Biochemist: The target is a multi-ubiquitin domain-containing protein from Mesorhizobium: MSGKYEFRYGDTKVDSDQEFMTGAQIKAAIKTLVPAFDPSQDLVLEGRGNDADQVITDDQSVDLSHKHGGPKQFFSRPPTNFGGRA

The starting minibinder is: SSEEDREAERRYRRLLSRYIEALGGYRRMNAAQGGSNPEILRAIRSLEAQIRLYRAFIEAAQRRMRAAQ

Structural biologist: Every structure and binding effect here comes from computational prediction, not laboratory measurement.

Biochemist: The first mutant carries E39K and Y54F. Binder Glu39 rests against target Phe82, and binder Tyr54 grazes target Gly10. Is the pair enhancing, neutral or detrimental?

Structural biologist: Strongly detrimental, as predicted. No reliable bound arrangement emerges, so contacts cannot tell us which change is responsible. The starting design remains the incumbent.

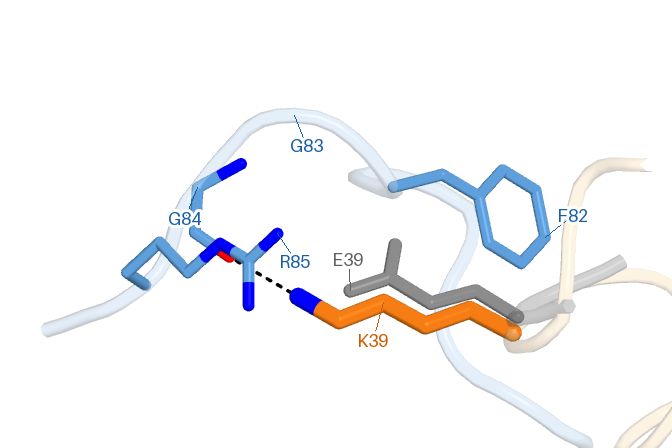
Close-up of E39K, with the old side chain gray, the new one orange, and target Phe82, Gly83, Gly84 and Arg85 blue. Dashes in these pictures mark polar contacts in a single prediction; some don't hold up in repeat predictions, and the text doesn't count them.

Biochemist: Binder Tyr19 lies against target Phe75 and hydrogen-bonds to the target's Ser76 backbone. What's the verdict on Y19F?

Structural biologist: Unfavorable: weaker predicted binding. Phenylalanine keeps the ring contact but loses the hydrogen bond, and binder Tyr26 lets go of target Pro78. The hydroxyl probably helps position the first helix.

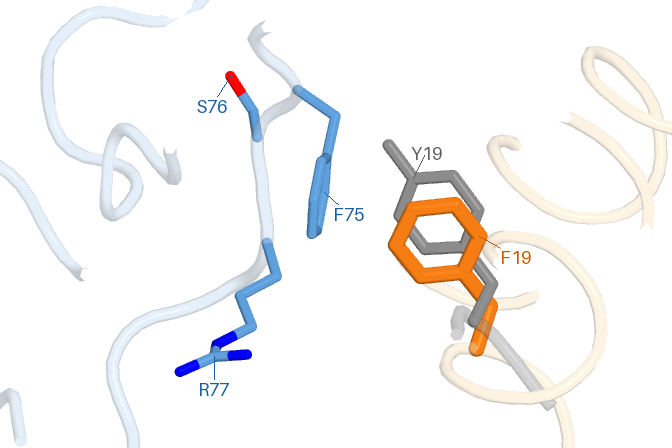
Y19F beside target Phe75, Ser76 and Arg77.

Biochemist: Binder Ala22 and Ile51 have no consistent target contacts. Does A22Y with I51V leave binding intact?

Structural biologist: Yes, and predicted binding improves, making this the incumbent. The tyrosine hydrogen-bonds to target Asp53 and Arg77 and leans on target Phe75 and Arg77, while binder Ala43 gains contact with target Phe82. The valine stays off the interface, but this mutant alone cannot assign credit.

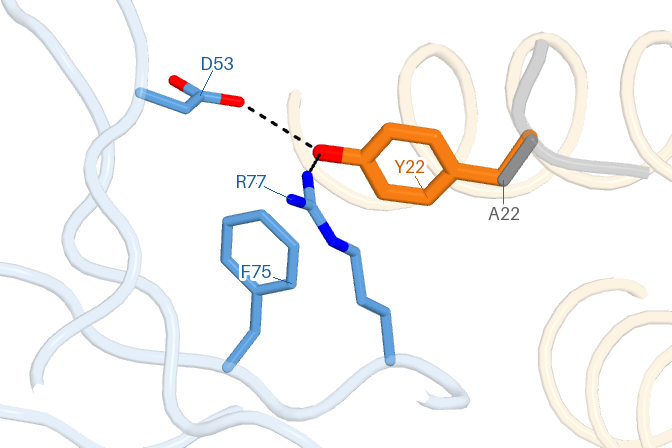
A22Y with target Asp53, Phe75 and Arg77.

Biochemist: Binder Arg18 forms salt bridges with target Glu46 and Asp53 and touches target Phe75. How would you classify R18A combined with Y19F, which again removes the hydroxyl bonded to target Ser76?

Structural biologist: Severely detrimental in the model. The alanine loses those contacts, the phenylalanine keeps only target Phe75, and the binder shifts, finding new contacts elsewhere. The drop exceeds that for Y19F earlier, suggesting that arginine anchors the binder to this acidic patch.

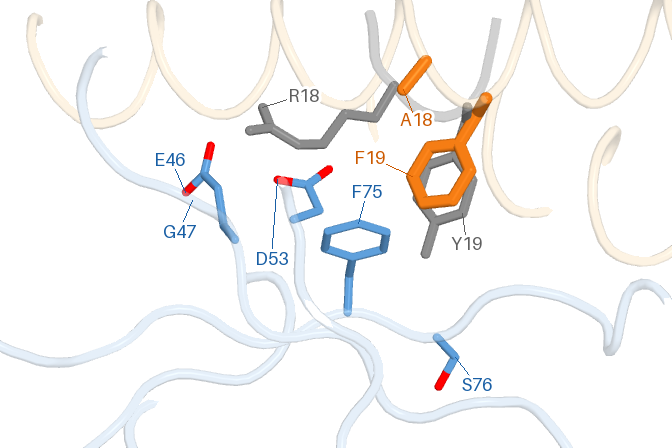
R18A and Y19F with target Glu46, Gly47, Asp53, Phe75 and Ser76.

Biochemist: What's the verdict on Y19R, replacing that same tyrosine at target Phe75 and Ser76?

Structural biologist: Unfavorable: much weaker predicted binding, with no convincing placement. A flexible, charged chain is probably a poor substitute for a hydroxyl-bearing ring.

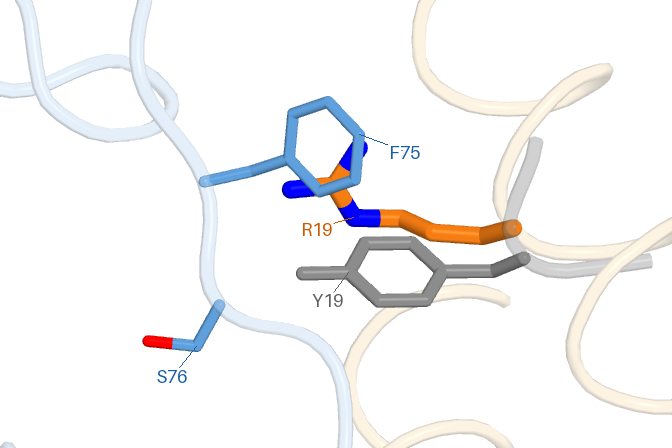
Y19R near target Phe75 and Ser76.

Biochemist: Y22A removes the binder tyrosine touching target Asp53, Phe75 and Arg77. Does binding survive?

Structural biologist: Yes, essentially untouched in the prediction. Those contacts vanish, as does binder Ala43's contact with target Phe82. They appear dispensable, so I51V may account for the earlier gain, though contacts don't explain how. The incumbent keeps both Tyr22 and Val51.

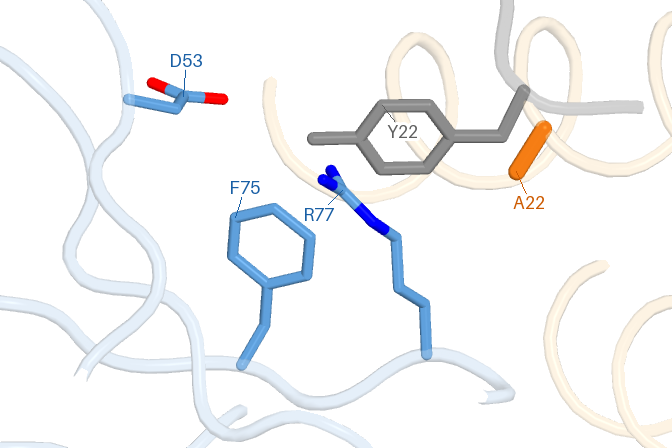
Y22A with target Asp53, Phe75 and Arg77.

Biochemist: In the incumbent, Glu39 touches target Phe82 and pairs with target Arg85, while binder Tyr54 brushes target Gly10 and Asp11. How would you classify E39A with Y54G?

Structural biologist: Highly detrimental to modelled binding. The alanine loses the salt bridge and scarcely reaches target Phe82, the glycine makes no lasting contact, and binder Tyr26 loses its hydrogen bond to target Pro79. Glycine may also loosen the second helix, but neither change is isolated.

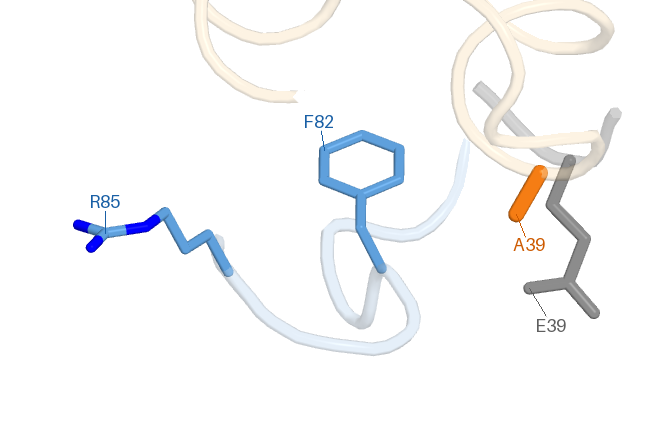
E39A beside target Phe82 and Arg85.

Biochemist: Binder Gly25, in the first helix, has no regular partner on the target. What's the verdict on G25E?

Structural biologist: Favorable: stronger predicted binding, so it joins the incumbent. The glutamate has no partner either. Elsewhere, binder Arg18 gains a hydrogen bond to the target's Gly47 backbone and binder Tyr26 meets target Thr80, while other hydrogen bonds disappear. Contacts give no clear explanation, but replacing glycine may steady the helix.

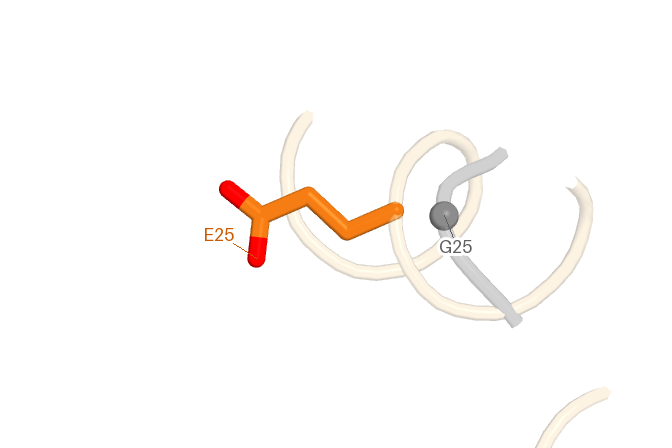
G25E, with no target residue close enough to draw.

Biochemist: Binder Tyr12 touches and hydrogen-bonds to target Asp11. Does Y12H leave binding intact?

Structural biologist: Yes, predicted binding is about the same. Histidine preserves both interactions, so another polar ring seems sufficient. The incumbent retains tyrosine.

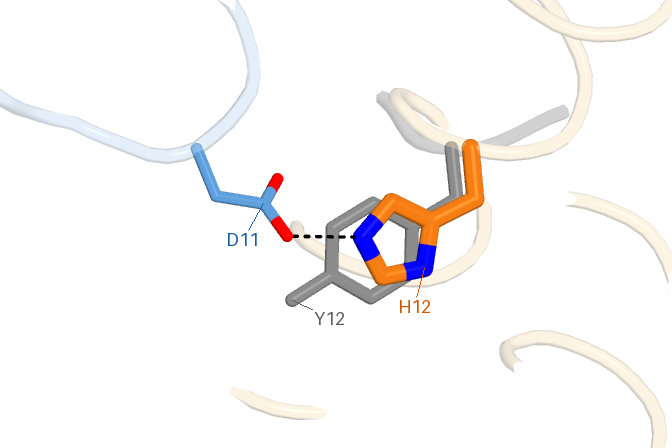
Y12H next to target Asp11.

Biochemist: Binder Leu15 nestles against target Gly10, Gln73 and Phe75. Is L15W enhancing, neutral or detrimental?

Structural biologist: Detrimental, by prediction. Tryptophan reaches target Asp11 and hydrogen-bonds to target Glu46, but leaves target Phe75. Binder Arg11 also loses its packing against target Arg8 and Gln73. The larger ring probably disturbs the local fit.

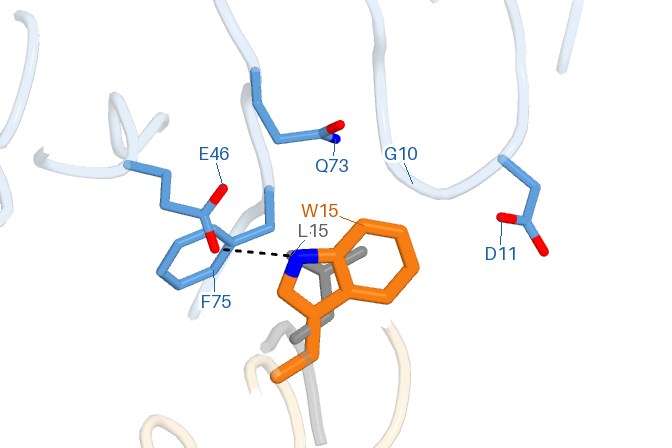
L15W among target Gly10, Asp11, Glu46, Gln73 and Phe75.

Biochemist: Binder Glu39 contacts target Phe82, while binder Glu59 is off the interface. What's the verdict on E39D with E59V?

Structural biologist: Indifferent: no real difference in predicted binding. Aspartate still reaches target Phe82 and valine makes no lasting contact, which likely explains the tolerance. Neither is carried forward.

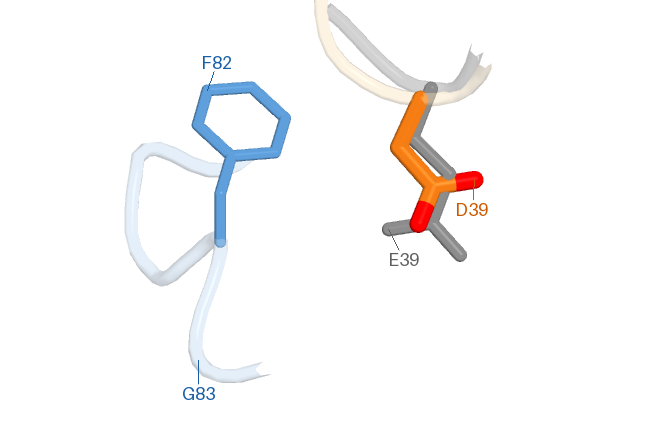
E39D beside target Phe82 and Gly83.

Biochemist: Binder Tyr19 engages target Phe75 and Ser76, and Asn37 in the binder's loop skims target Phe82, Gly83 and Gly84. Does Y19D with N37M preserve binding?

Structural biologist: No, it greatly impairs predicted binding, leaving no dependable complex. Losing the tyrosine is a plausible cause given the earlier mutants, although the methionine could contribute.

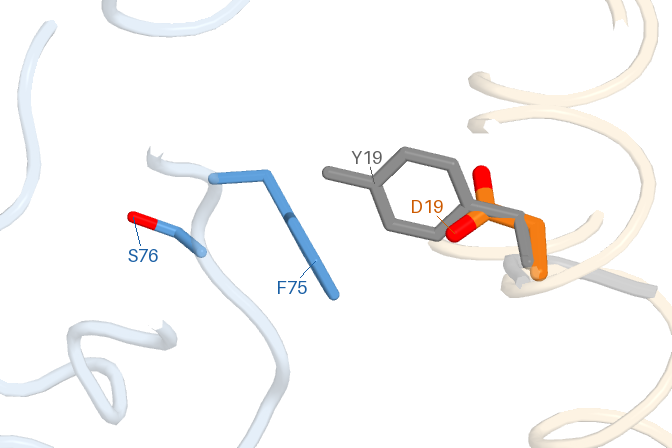
Y19D, laid onto the earlier design's pose, with target Phe75 and Ser76.

Biochemist: Binder Arg11 forms a salt bridge with target Asp11 and lies against target Gln73 and the like-charged Arg8. How would you classify R11D?

Structural biologist: Strongly detrimental in the prediction. The new aspartate loses those contacts, and binder Tyr12 loses its hydrogen bond to target Asp11. Arginine's reach and charge pairing apparently outweigh any repulsion from target Arg8.

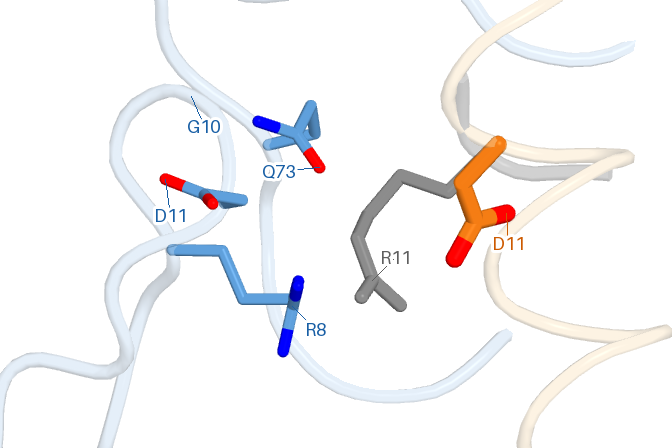
R11D with target Arg8, Gly10, Asp11 and Gln73.

Biochemist: Binder Met29 sits against target Phe82, and binder Phe57 only grazes target Asp11. What's the verdict on M29I with F57K?

Structural biologist: Indifferent: computed binding is about level. Isoleucine keeps the hydrophobic contact, and lysine adds a salt bridge to target Asp11. Either that bridge adds little or the changes offset each other. The incumbent stands.

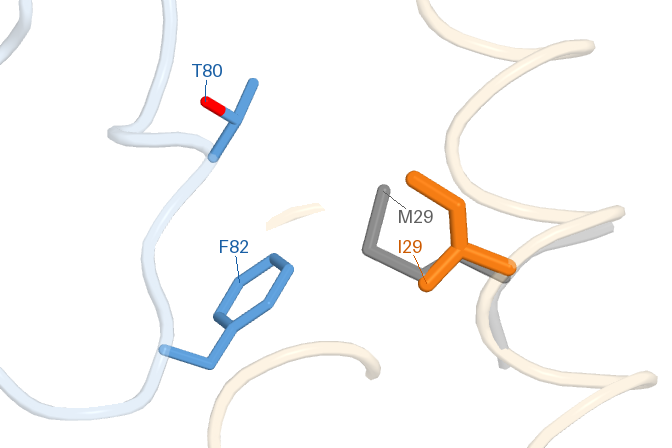
M29I near target Thr80 and Phe82.

Biochemist: Binder Tyr22 contacts target Asp53, Phe75 and Arg77, and binder Ala43 tucks against target Pro78 and Phe82. Does Y22R with A43L leave binding intact?

Structural biologist: No, predicted binding falls sharply, and the binder's placement is uncertain. Since the tyrosine seems dispensable, leucine may be crowding a tight space, but the arginine could also be disruptive.

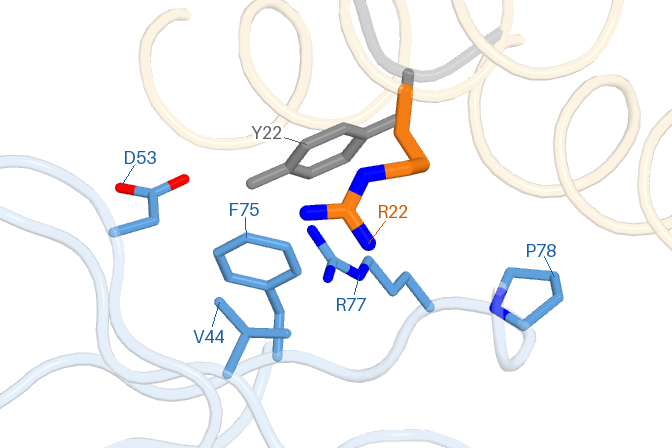
Y22R, laid onto the earlier design's pose, with target Val44, Asp53, Phe75, Arg77 and Pro78.

Biochemist: Binder Leu15 meets target Gly10, Gln73 and Phe75, while binder Tyr54 lightly contacts target Gly10 and Asp11. How would you classify L15M with Y54R?

Structural biologist: Very detrimental to expected binding. Methionine retains only target Phe75, arginine finds no stable partner, and binder Arg11 and Tyr12 lose packing contacts. Either change might unsettle this end of the interface.

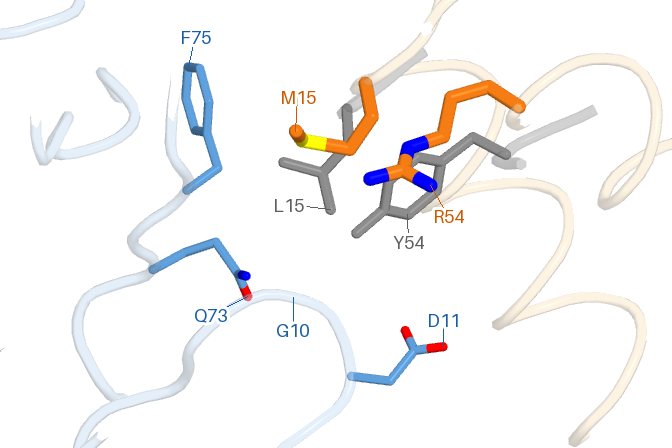
L15M and Y54R with target Gly10, Asp11, Gln73 and Phe75.

Biochemist: Binder Leu47 rests on target Pro78. What's the verdict on L47Y?

Structural biologist: Unfavorable: far weaker predicted binding, without a trustworthy bound structure. Tyrosine may be too bulky or polar where the second helix meets the proline.

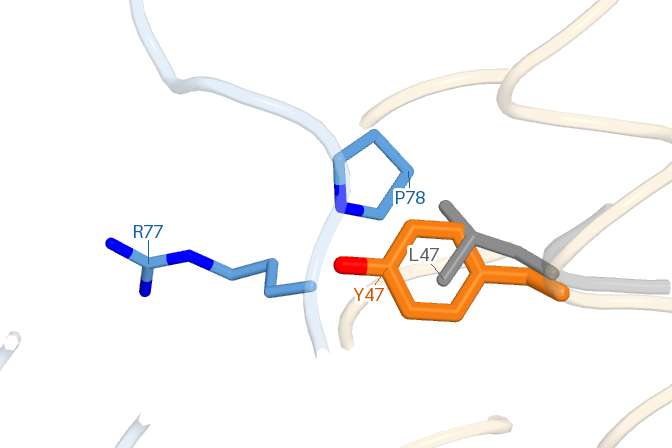
L47Y beside target Arg77 and Pro78.

Biochemist: Which design comes out best overall?

Structural biologist: The incumbent with A22Y, I51V and G25E, predicted to bind far better than the starting design through a confidently modelled interface: SSEEDREAERRYRRLLSRYIEYLGEYRRMNAAQGGSNPEILRAIRSLEAQVRLYRAFIEAAQRRMRAAQ

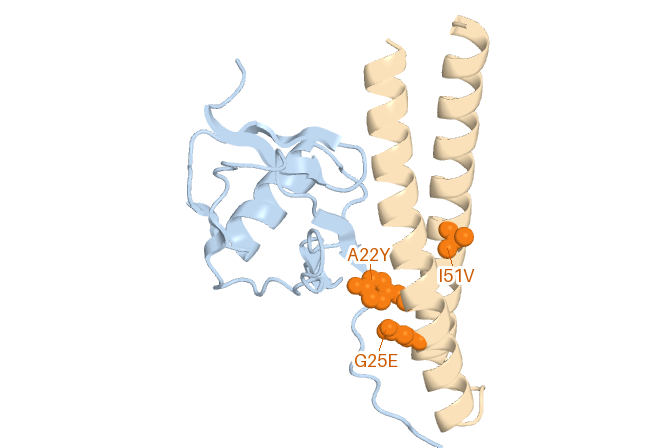
The whole final complex, with the target pale blue, the binder pale orange, and side chains that differ from the start as orange spheres.

Biochemist: What does this target want from a binder?

Structural biologist: The predictions favor long, positive side chains facing its acidic residues: binder Arg11 at target Asp11, binder Arg14 at target Glu46, and binder Arg18 at target Glu46 and Asp53. Against target Phe75, they favor binder Leu15 and Tyr19, whose hydroxyl reaches the target's Ser76 backbone.

The target loop from Pro78 to Phe82 is covered mostly by aromatic and nonpolar groups, from binder Tyr26, Met29, Ile40, Ala43 and Leu47, alongside binder Glu39. The case for binder Arg14, Tyr26 and Ile40 rests on contacts alone. Away from the interface, binder Glu25 is favored over glycine, and Val51 may help.

Binder positions 12, 22, 29 and 39 tolerate certain substitutions, and extra contacts don't guarantee a gain. The predictions argue against replacing binder Tyr19, reversing the charge at 11, or putting large rings at 15 or 47. Removing binder Arg18 or Tyr54 also looks risky, though that evidence comes only from paired changes.